# Shaping a minibinder against an anti-sigma factor antagonist

The starting design is a 93-residue minibinder that lays four strands against a mostly helical face of its target, an anti-sigma factor antagonist from Alphaproteobacteria. Every structure and binding outcome here is a computed prediction, not a laboratory measurement.

Target sequence: MEYTYKEEEQGIKLKLTGKFTFTDNKAFLSFIEDTIAKNFNTLFIDLAGVDFIDSAALGILLLTRDKCANTNIKLILCSPEGQVKQMFKISKFDRLFDIR

Starting design: QNLFDLSNEELEEKVKEWLKPYEKRKGKRFSVDVERYGGDIFIKVWLENENGDEDDDELVLMDVIDEKNGVSPFLYAKDDELAELFKRKIKEQ

The predicted pose of the binder on its target:
């Protein structure tokens, strides 16, 4: 999976492209720790380019939610489509995340 | 194995039974939901909120059981004891 990001005035937008799977866990969590260290208020995760997510990546998003809550960072998931949207529906992510 | 042939409701009750000793010891109450999608079984455990509003319940465990492996490749849990309980119970089946 490829990662691009942009620092904005009040937050960071992380754009993901490809398949979000267990092989991305370490790299993704490392990026989240780096983001927290920068002391931004909001993290946007743009999922429009993601065409597949597995159960391990769902778990990593849950860990990210816990981390953001503990550090007062607003976490927003953006534009889940197709299979990702279906996985989010089954996992009840609409109850757990701000999804736009 | 035979666990995964249960209906969603039967599996919810089975998981609830696994949690009873932990609930009693911790003074907590959990609810369980089970759903199936794409050949996978999604098990979620929620810590019930004392005010009775289910929207405020906290997700404390999620497991997705993959047919190919017969065991979850990744288990989300709020604490290690809950994670170890769940892993042990799945393995015993």
């Amino acid at each position: 999976m490829e990662y691009t990001y942009k620092e904005e005035e009040q937050g960071i937008k992380l754009k993901l492209t490809g398949k979000f799977t267990f092989t991305d866990n370490k790299a993704f969590l490392s990026f989240i720790e780096d983001t927290i260290a920068k002391n931004f208020n909001t993290l946007f995760i743009d999922l429009a380019g993601v065409d597949f997510i597995d159960s391990a990546a769902l778990g990593i998003l849950l860990l990210t939610r816990d981390k953001c809550a503990n550090t007062n960072i607003k976490l927003i998931l953006c534009s889940p489509e197709g299979q990702v949207k279906q996985m989010f529906k089954i996992s009840k992510f609409d109850r757990l995340f701000d999804i736009r | 194995q035979n666990l995964f042939d249960l209906s969603n409701e039967e599996l919810e009750e089975k998981v609830k039974e696994w949690l009873k000793p932990y609930e009693k010891r911790k003074g907590k109450r959990f609810s369980v939901d089970v759903e199936r999608y794409g050949g996978d079984i999604f098990i979620k455990v929620w810590l019930e909120n004392e005010n009775g509003d289910e929207d405020d319940d906290e997700l404390v465990l999620m497991d997705v059981i993959d047919e190919k492996n017969g065991v979850s490749p990744f288990l989300y849990a709020k604490d290690d004891e809950l994670a170890e309980l769940f892993k042990r119970k799945i393995k015993e089946q």

The binder's Tyr37, Phe42, Lys44 and Trp46, on strands 1 and 2, cover a target stretch from Gln86 to Leu96. Its Leu59, Met62, Val64, Phe74 and Tyr76, on strands 3 and 4, lie mainly along the target helix running from Ser55 to Asp66.

Each design below makes one binder replacement in the reference, meaning the best design so far, and is compared with it. The starting design is the first reference.

## Strands 3 and 4

Q: Binder Val64 rests against target Ser55. In which direction does V64L move predicted binding?

A: Sharply downward. Leucine still touches Ser55, so the contacts do not explain the drop. Valine's compact shape may fit this spot, or support the strand, better.

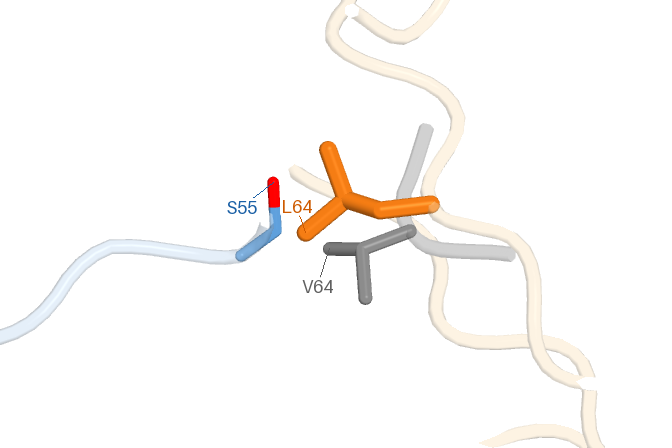
V64L beside target Ser55, with the old side chain gray, the new one orange and target residues blue. Each close-up shows one of several predicted models, with close polar atoms joined by dashes; the text counts only contacts that most of the models share.

Q: Binder Leu59 packs against target Leu62 and Leu96. If the binder carries L59H, is binding expected to get stronger?

A: No, it is expected to weaken greatly. Histidine finds no steady partner and the binder shifts, forming new contacts, including a salt bridge from its Asp57 to target Arg65, while losing others. A polar ring probably sits poorly between two leucines.

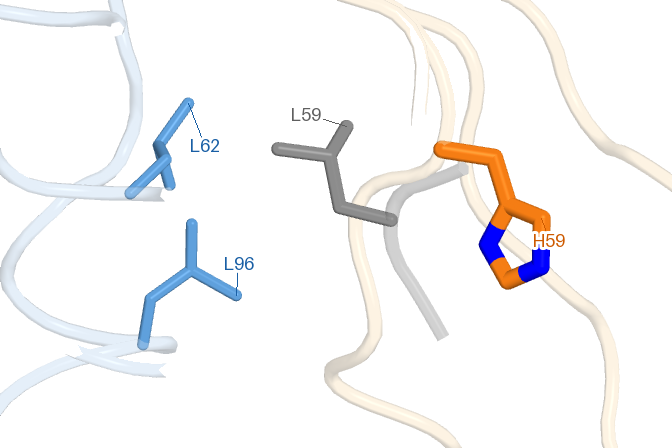
L59H with target Leu62 and Leu96.

Q: Binder Phe74 lies over target Ala56, Gly59 and Ile60. Does F74M strengthen predicted binding?

A: Yes, and this design becomes the reference. Methionine keeps Ala56 and Gly59 and trades Ile60 for target Ser55, while binder Met62 gains contact with target Ser91. A flexible nonpolar chain may follow these small helix residues more closely than a rigid ring does.

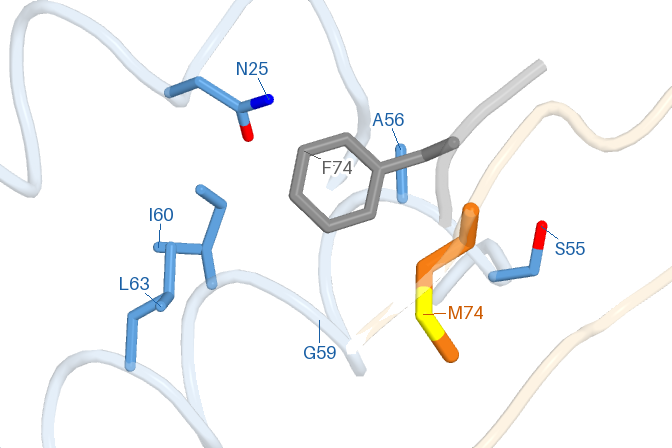
F74M among target Ser55, Ala56, Gly59 and Ile60.

## Across the face of the sheet

Q: Binder Glu35, on strand 1, forms a salt bridge with target Lys92 in the reference. What does E35F do to predicted complex formation?

A: It strongly disfavours it. Phenylalanine reaches target Ile90 and Ser91, but the salt bridge disappears. Binder Phe42 loses Ile90, and the hydrogen bond from binder Lys44 moves from the backbone of Ile90 to that of Ser91. The ring seems to displace its neighbours as well as removing a useful charge.

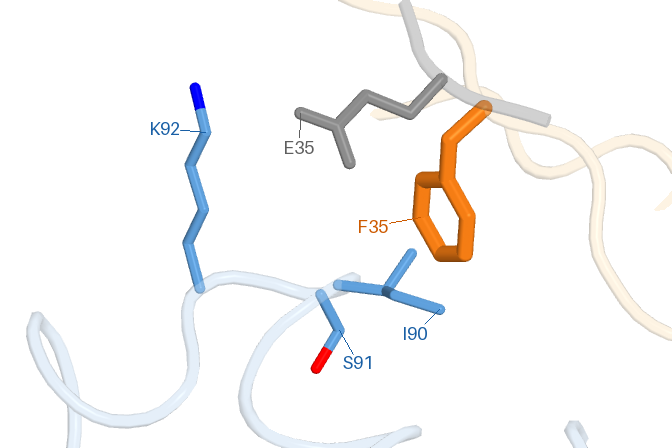
E35F near target Ile90, Ser91 and Lys92.

Q: Binder Val64 still contacts target Ser55. Is V64I a predicted gain or loss for binding?

A: A large loss, with no reliable placement of the binder on the target. Isoleucine keeps valine's branching near the backbone, yet fares badly like leucine. Both add a carbon, which suggests there is little room to spare.

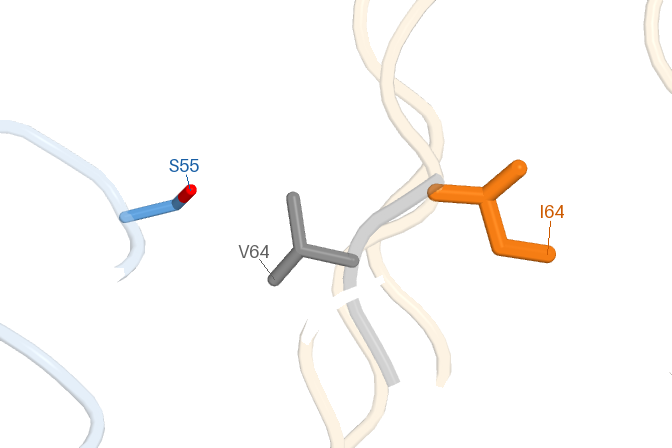
V64I laid onto the earlier design's pose, beside target Ser55.

Q: Binder Tyr76 packs against target Leu62, Leu63 and Asp66, and hydrogen-bonds to that aspartate. Which way does predicted binding go with Y76K?

A: It deteriorates severely, and the binder's position becomes uncertain. Lysine could in principle pair with Asp66, but a thin, charged chain is probably a poor substitute for a ring covering two leucines.

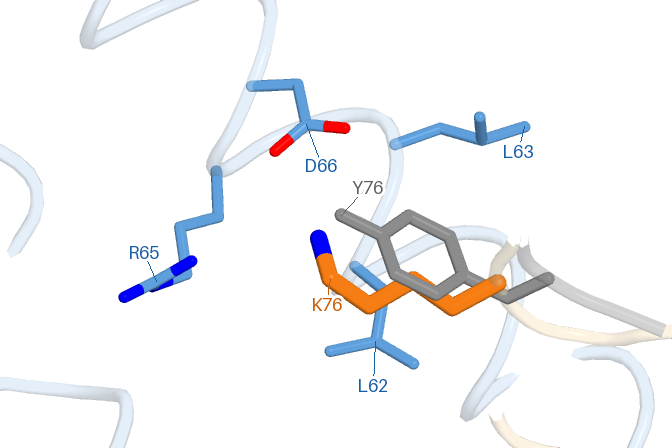
Y76K laid onto the earlier design's pose, near target Leu62, Leu63 and Asp66.

Q: Binder Phe42 sits against target Met87 and Ile90. With F42E, should we expect stronger binding?

A: No, expect much weaker binding. No trustworthy arrangement of the complex emerges. Glutamate would bring a charge against two nonpolar side chains, likely giving up water without finding a compensating partner.

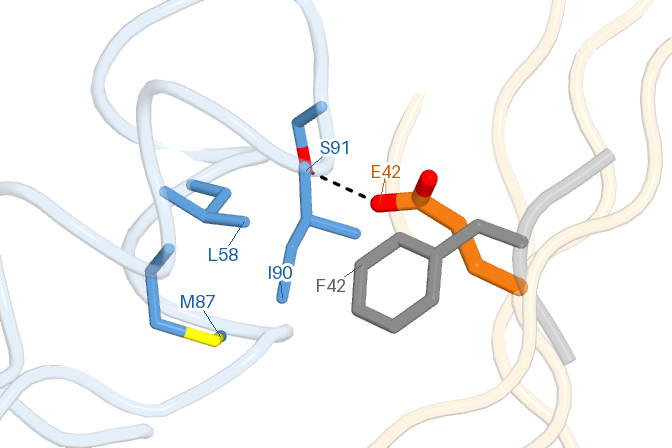
F42E with target Met87, Ile90 and their neighbours.

Q: Binder Met62 touches target Leu62 and Ser91. Does M62Y strengthen modelled binding?

A: No, modelled binding gets far weaker. Tyrosine packs against target Leu58 and Leu62 and hydrogen-bonds to Ser91, but binder Met74 loses target Ser55. The stiff, polar-tipped ring may disturb the surrounding fit by more than its hydrogen bond repays.

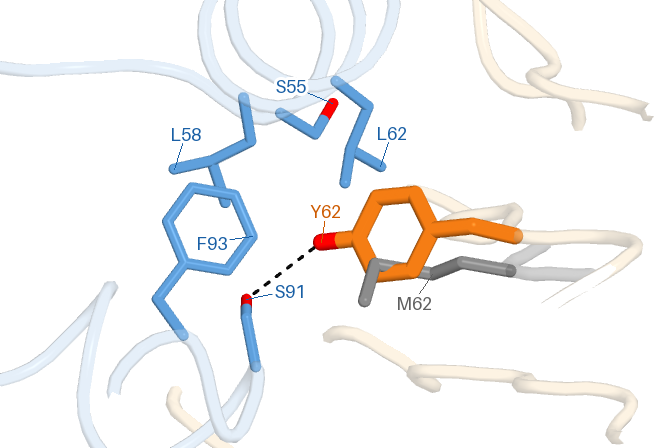
M62Y among target Leu58, Leu62, Ser91 and Phe93.

Q: Binder Tyr76 spans target Leu62, Leu63 and Asp66. What is the predicted effect of Y76A on complex formation?

A: Complex formation is heavily disfavoured, with no dependable pose. Alanine removes both ring and hydroxyl without adding charge, suggesting that the trouble with lysine lay at least partly in losing tyrosine itself.

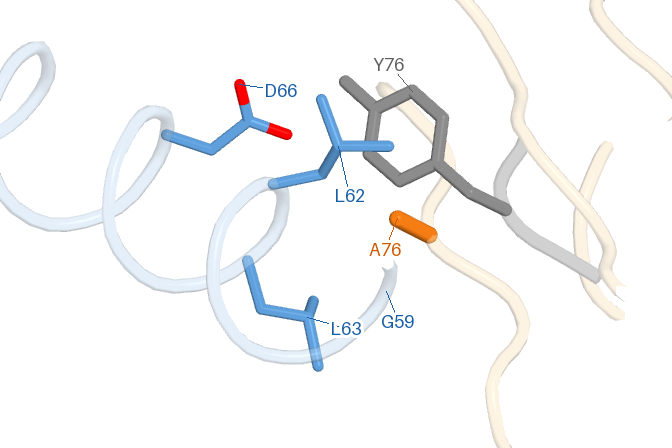
Y76A facing target Leu62, Leu63 and Asp66.

Q: Binder Leu59 bridges target Leu62 and Leu96. Would L59Q be a gain or a loss in predicted binding?

A: A major loss, and the binder cannot be placed with confidence. Glutamine is flexible and roughly leucine's size, but polar. Together with the histidine result, this points to a need for nonpolar packing here.

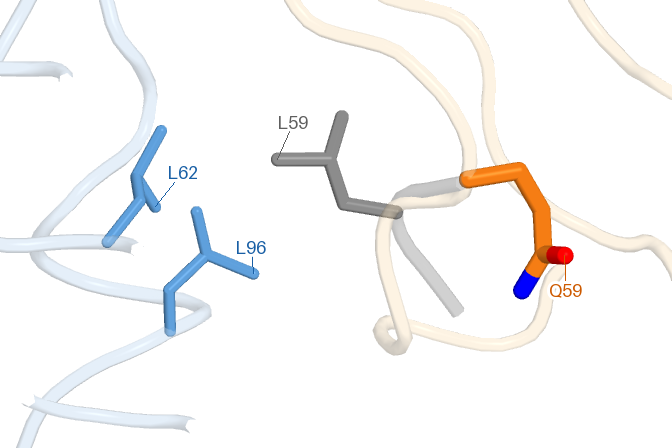
L59Q laid onto the earlier design's pose, with target Leu62 and Leu96.

## Around the target's Lys92

Q: Binder Glu35 pairs with target Lys92. In which direction does E35V shift predicted binding?

A: Downward, though by less than phenylalanine. Valine touches target Ile90, and binder Asp33 takes up a salt bridge with Lys92. Both replacements remove the acid at position 35, so its charge probably matters, and valine may cost less because it disturbs its neighbours less.

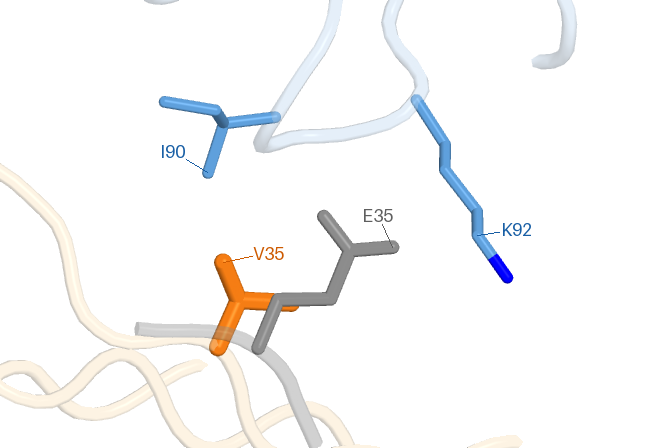
E35V near target Ile90 and Lys92.

Q: Binder Lys44 hydrogen-bonds to the backbone of target Ile90 and lies against target Lys92. If the binder carries K44R, does predicted binding get stronger?

A: No, it weakens instead. Arginine preserves both contacts, but its positive charge sits close to that of Lys92. Binder Trp46 loses Lys92, and binder Met62 loses target Ser91. Repulsion and a broader tip could both loosen this region.

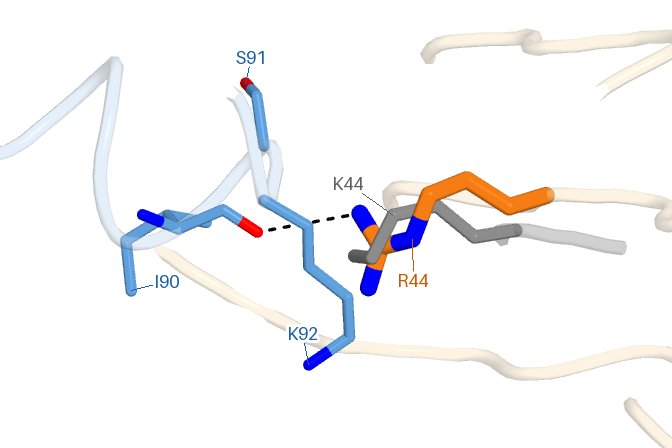
K44R with target Ile90, Ser91 and Lys92.

## Strands 3 and 4 and the nearby loops

Q: Binder Met74 covers target Ser55, Ala56 and Gly59. Does M74K strengthen computed binding?

A: No, computed binding is far weaker. The binder shifts, and lysine lands against target Phe22 and Asp54. Binder Trp46 lets go of target Leu96, and binder Lys44 changes backbone partner. Since phenylalanine and methionine both sit over Ala56 and Gly59, that patch apparently prefers an uncharged cover.

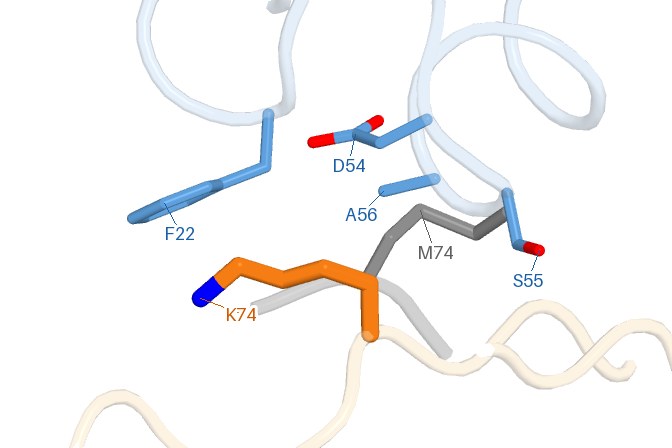
M74K near target Phe22, Asp54, Ser55 and Ala56, with the old binder laid onto the new pose.

Q: Binder Asp55, in a loop, only grazes target Arg95. How is D55E predicted to affect complex formation?

A: It favours it, and this design, carrying F74M+D55E, becomes the reference. Glutamate makes no lasting contact with the target, so the contacts leave the gain unexplained. An effect on the loop's shape, or on longer-range attraction to Arg95, is possible.

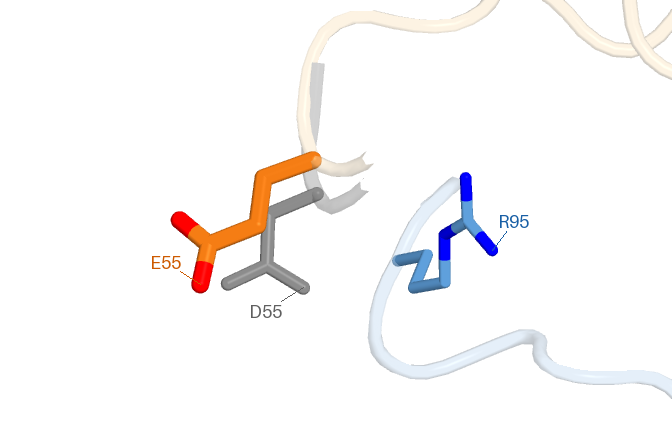
D55E near target Arg95.

Q: Binder Met62 lies against target Leu62 and Ser91. Is M62Q an expected gain or loss for binding?

A: A substantial loss. Glutamine keeps Leu62 but not Ser91, and binder Met74 again comes away from target Ser55. Like tyrosine, glutamine brings a polar tip, so this position seems to want a chain that is both pliable and nonpolar.

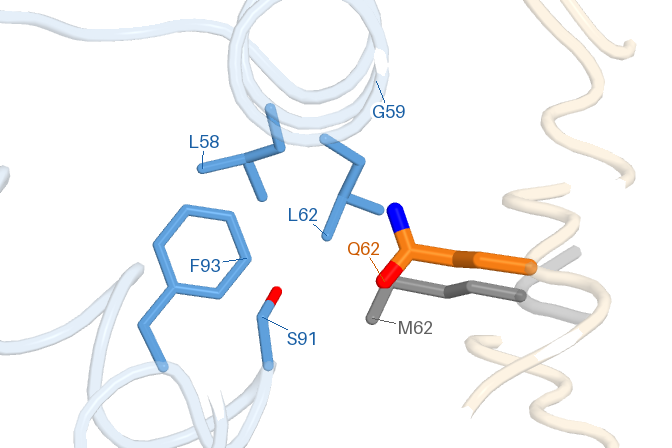
M62Q among target Leu58, Leu62, Ser91 and Phe93.

Q: Binder Tyr76 covers target Leu62 and Leu63 and hydrogen-bonds to target Asp66. Which way does Y76L take predicted binding?

A: Steeply downward. Leucine holds no steady target contact, and the effects spread: binder Trp46 loses target Leu96, and binder Glu54 loses its backbone hydrogen bond to target Arg95. Nonpolar character alone appears insufficient. Tyrosine's reach, ring and hydroxyl may all help, though these replacements do not separate them.

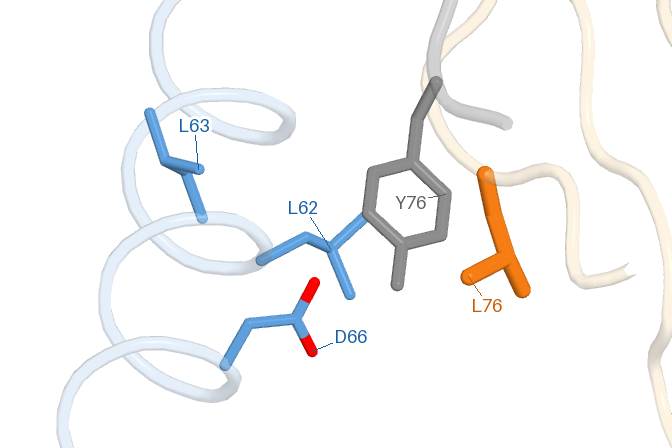
Y76L facing target Leu62, Leu63 and Asp66.

Q: Binder Val71 lies in a loop and has no regular contact with the target. With V71K, is binding expected to get stronger?

A: No, it is expected to weaken drastically, and the pose becomes unreliable. No direct contact accounts for this. Valine may help organise the loop leading into strand 4.

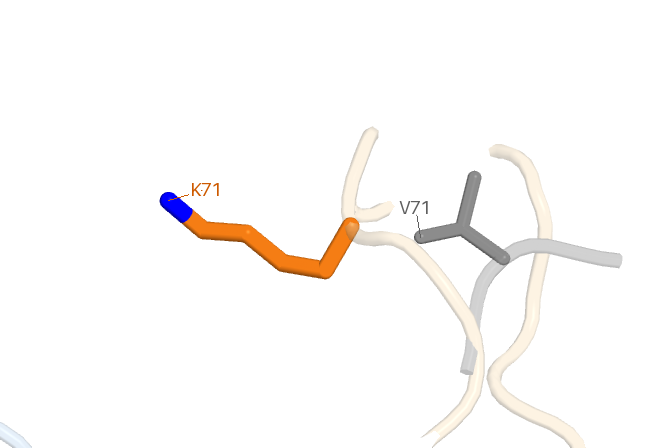
V71K laid onto the earlier design's pose, with no target residue close enough to be drawn.

Q: Binder Pro73, in the same loop, just brushes target Ser55 and Ala56. Does P73L strengthen predicted binding?

A: No, predicted binding falls a long way, leaving no credible pose. Proline restricts the backbone and may position the adjacent binder Met74. Leucine lifts that restraint and adds bulk near the target helix.

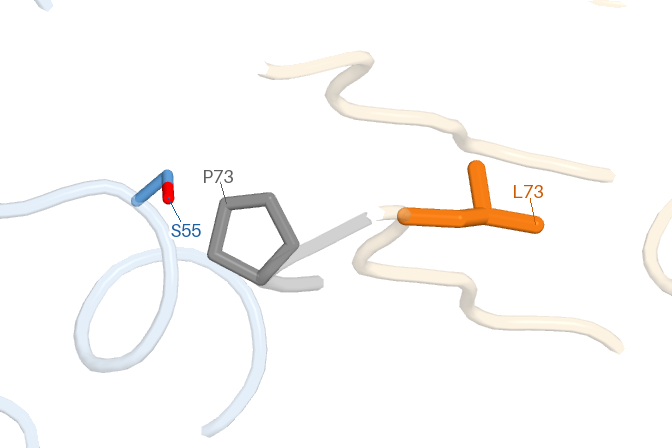
P73L laid onto the earlier design's pose, beside target Ser55.

## What this target wants from a binder

The best design overall carries F74M+D55E. It is predicted to bind far better than the starting design, and its interface is modelled with confidence.

Final design: QNLFDLSNEELEEKVKEWLKPYEKRKGKRFSVDVERYGGDIFIKVWLENENGDEEDDELVLMDVIDEKNGVSPMLYAKDDELAELFKRKIKEQ

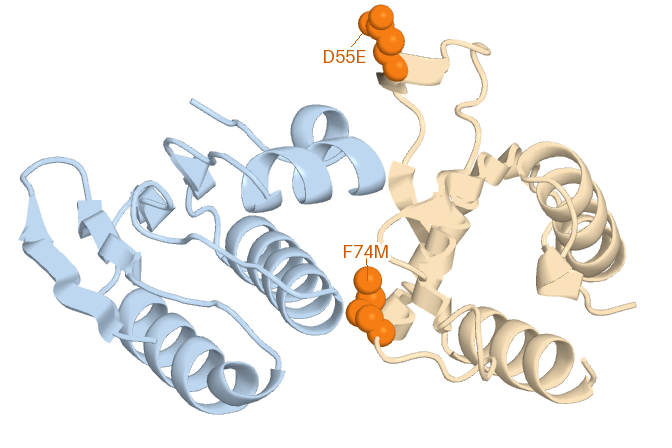
The whole final complex, with the target pale blue, the binder pale orange and the side chains changed by F74M+D55E as orange spheres.

The predictions favour closely fitted nonpolar side chains at the centre. On the binder, that means Phe42 against target Met87 and Ile90, Leu59 between target Leu62 and Leu96, and flexible Met62 against target Leu62 and Ser91. Over target Ser55, Ala56 and Gly59, they favour methionine at binder position 74, with compact Val64 alongside. Binder Tyr76 supplies both a cover for target Leu62 and Leu63 and a hydrogen bond to target Asp66.

Among polar positions, they favour binder Lys44 at the target's Ile90 backbone, an acid at binder position 35 near target Lys92, and glutamate at binder position 55. The binder's Tyr37, Trp46, Glu54 and Lys78 also contact the target in the final model, but their importance is untested.

The predictions argue against polar or charged replacements in the nonpolar centre, extra bulk at binder positions 44, 62 and 64, and giving up Tyr76. They also favour keeping binder Val71 and Pro73, which appear to matter despite having little or no contact with the target.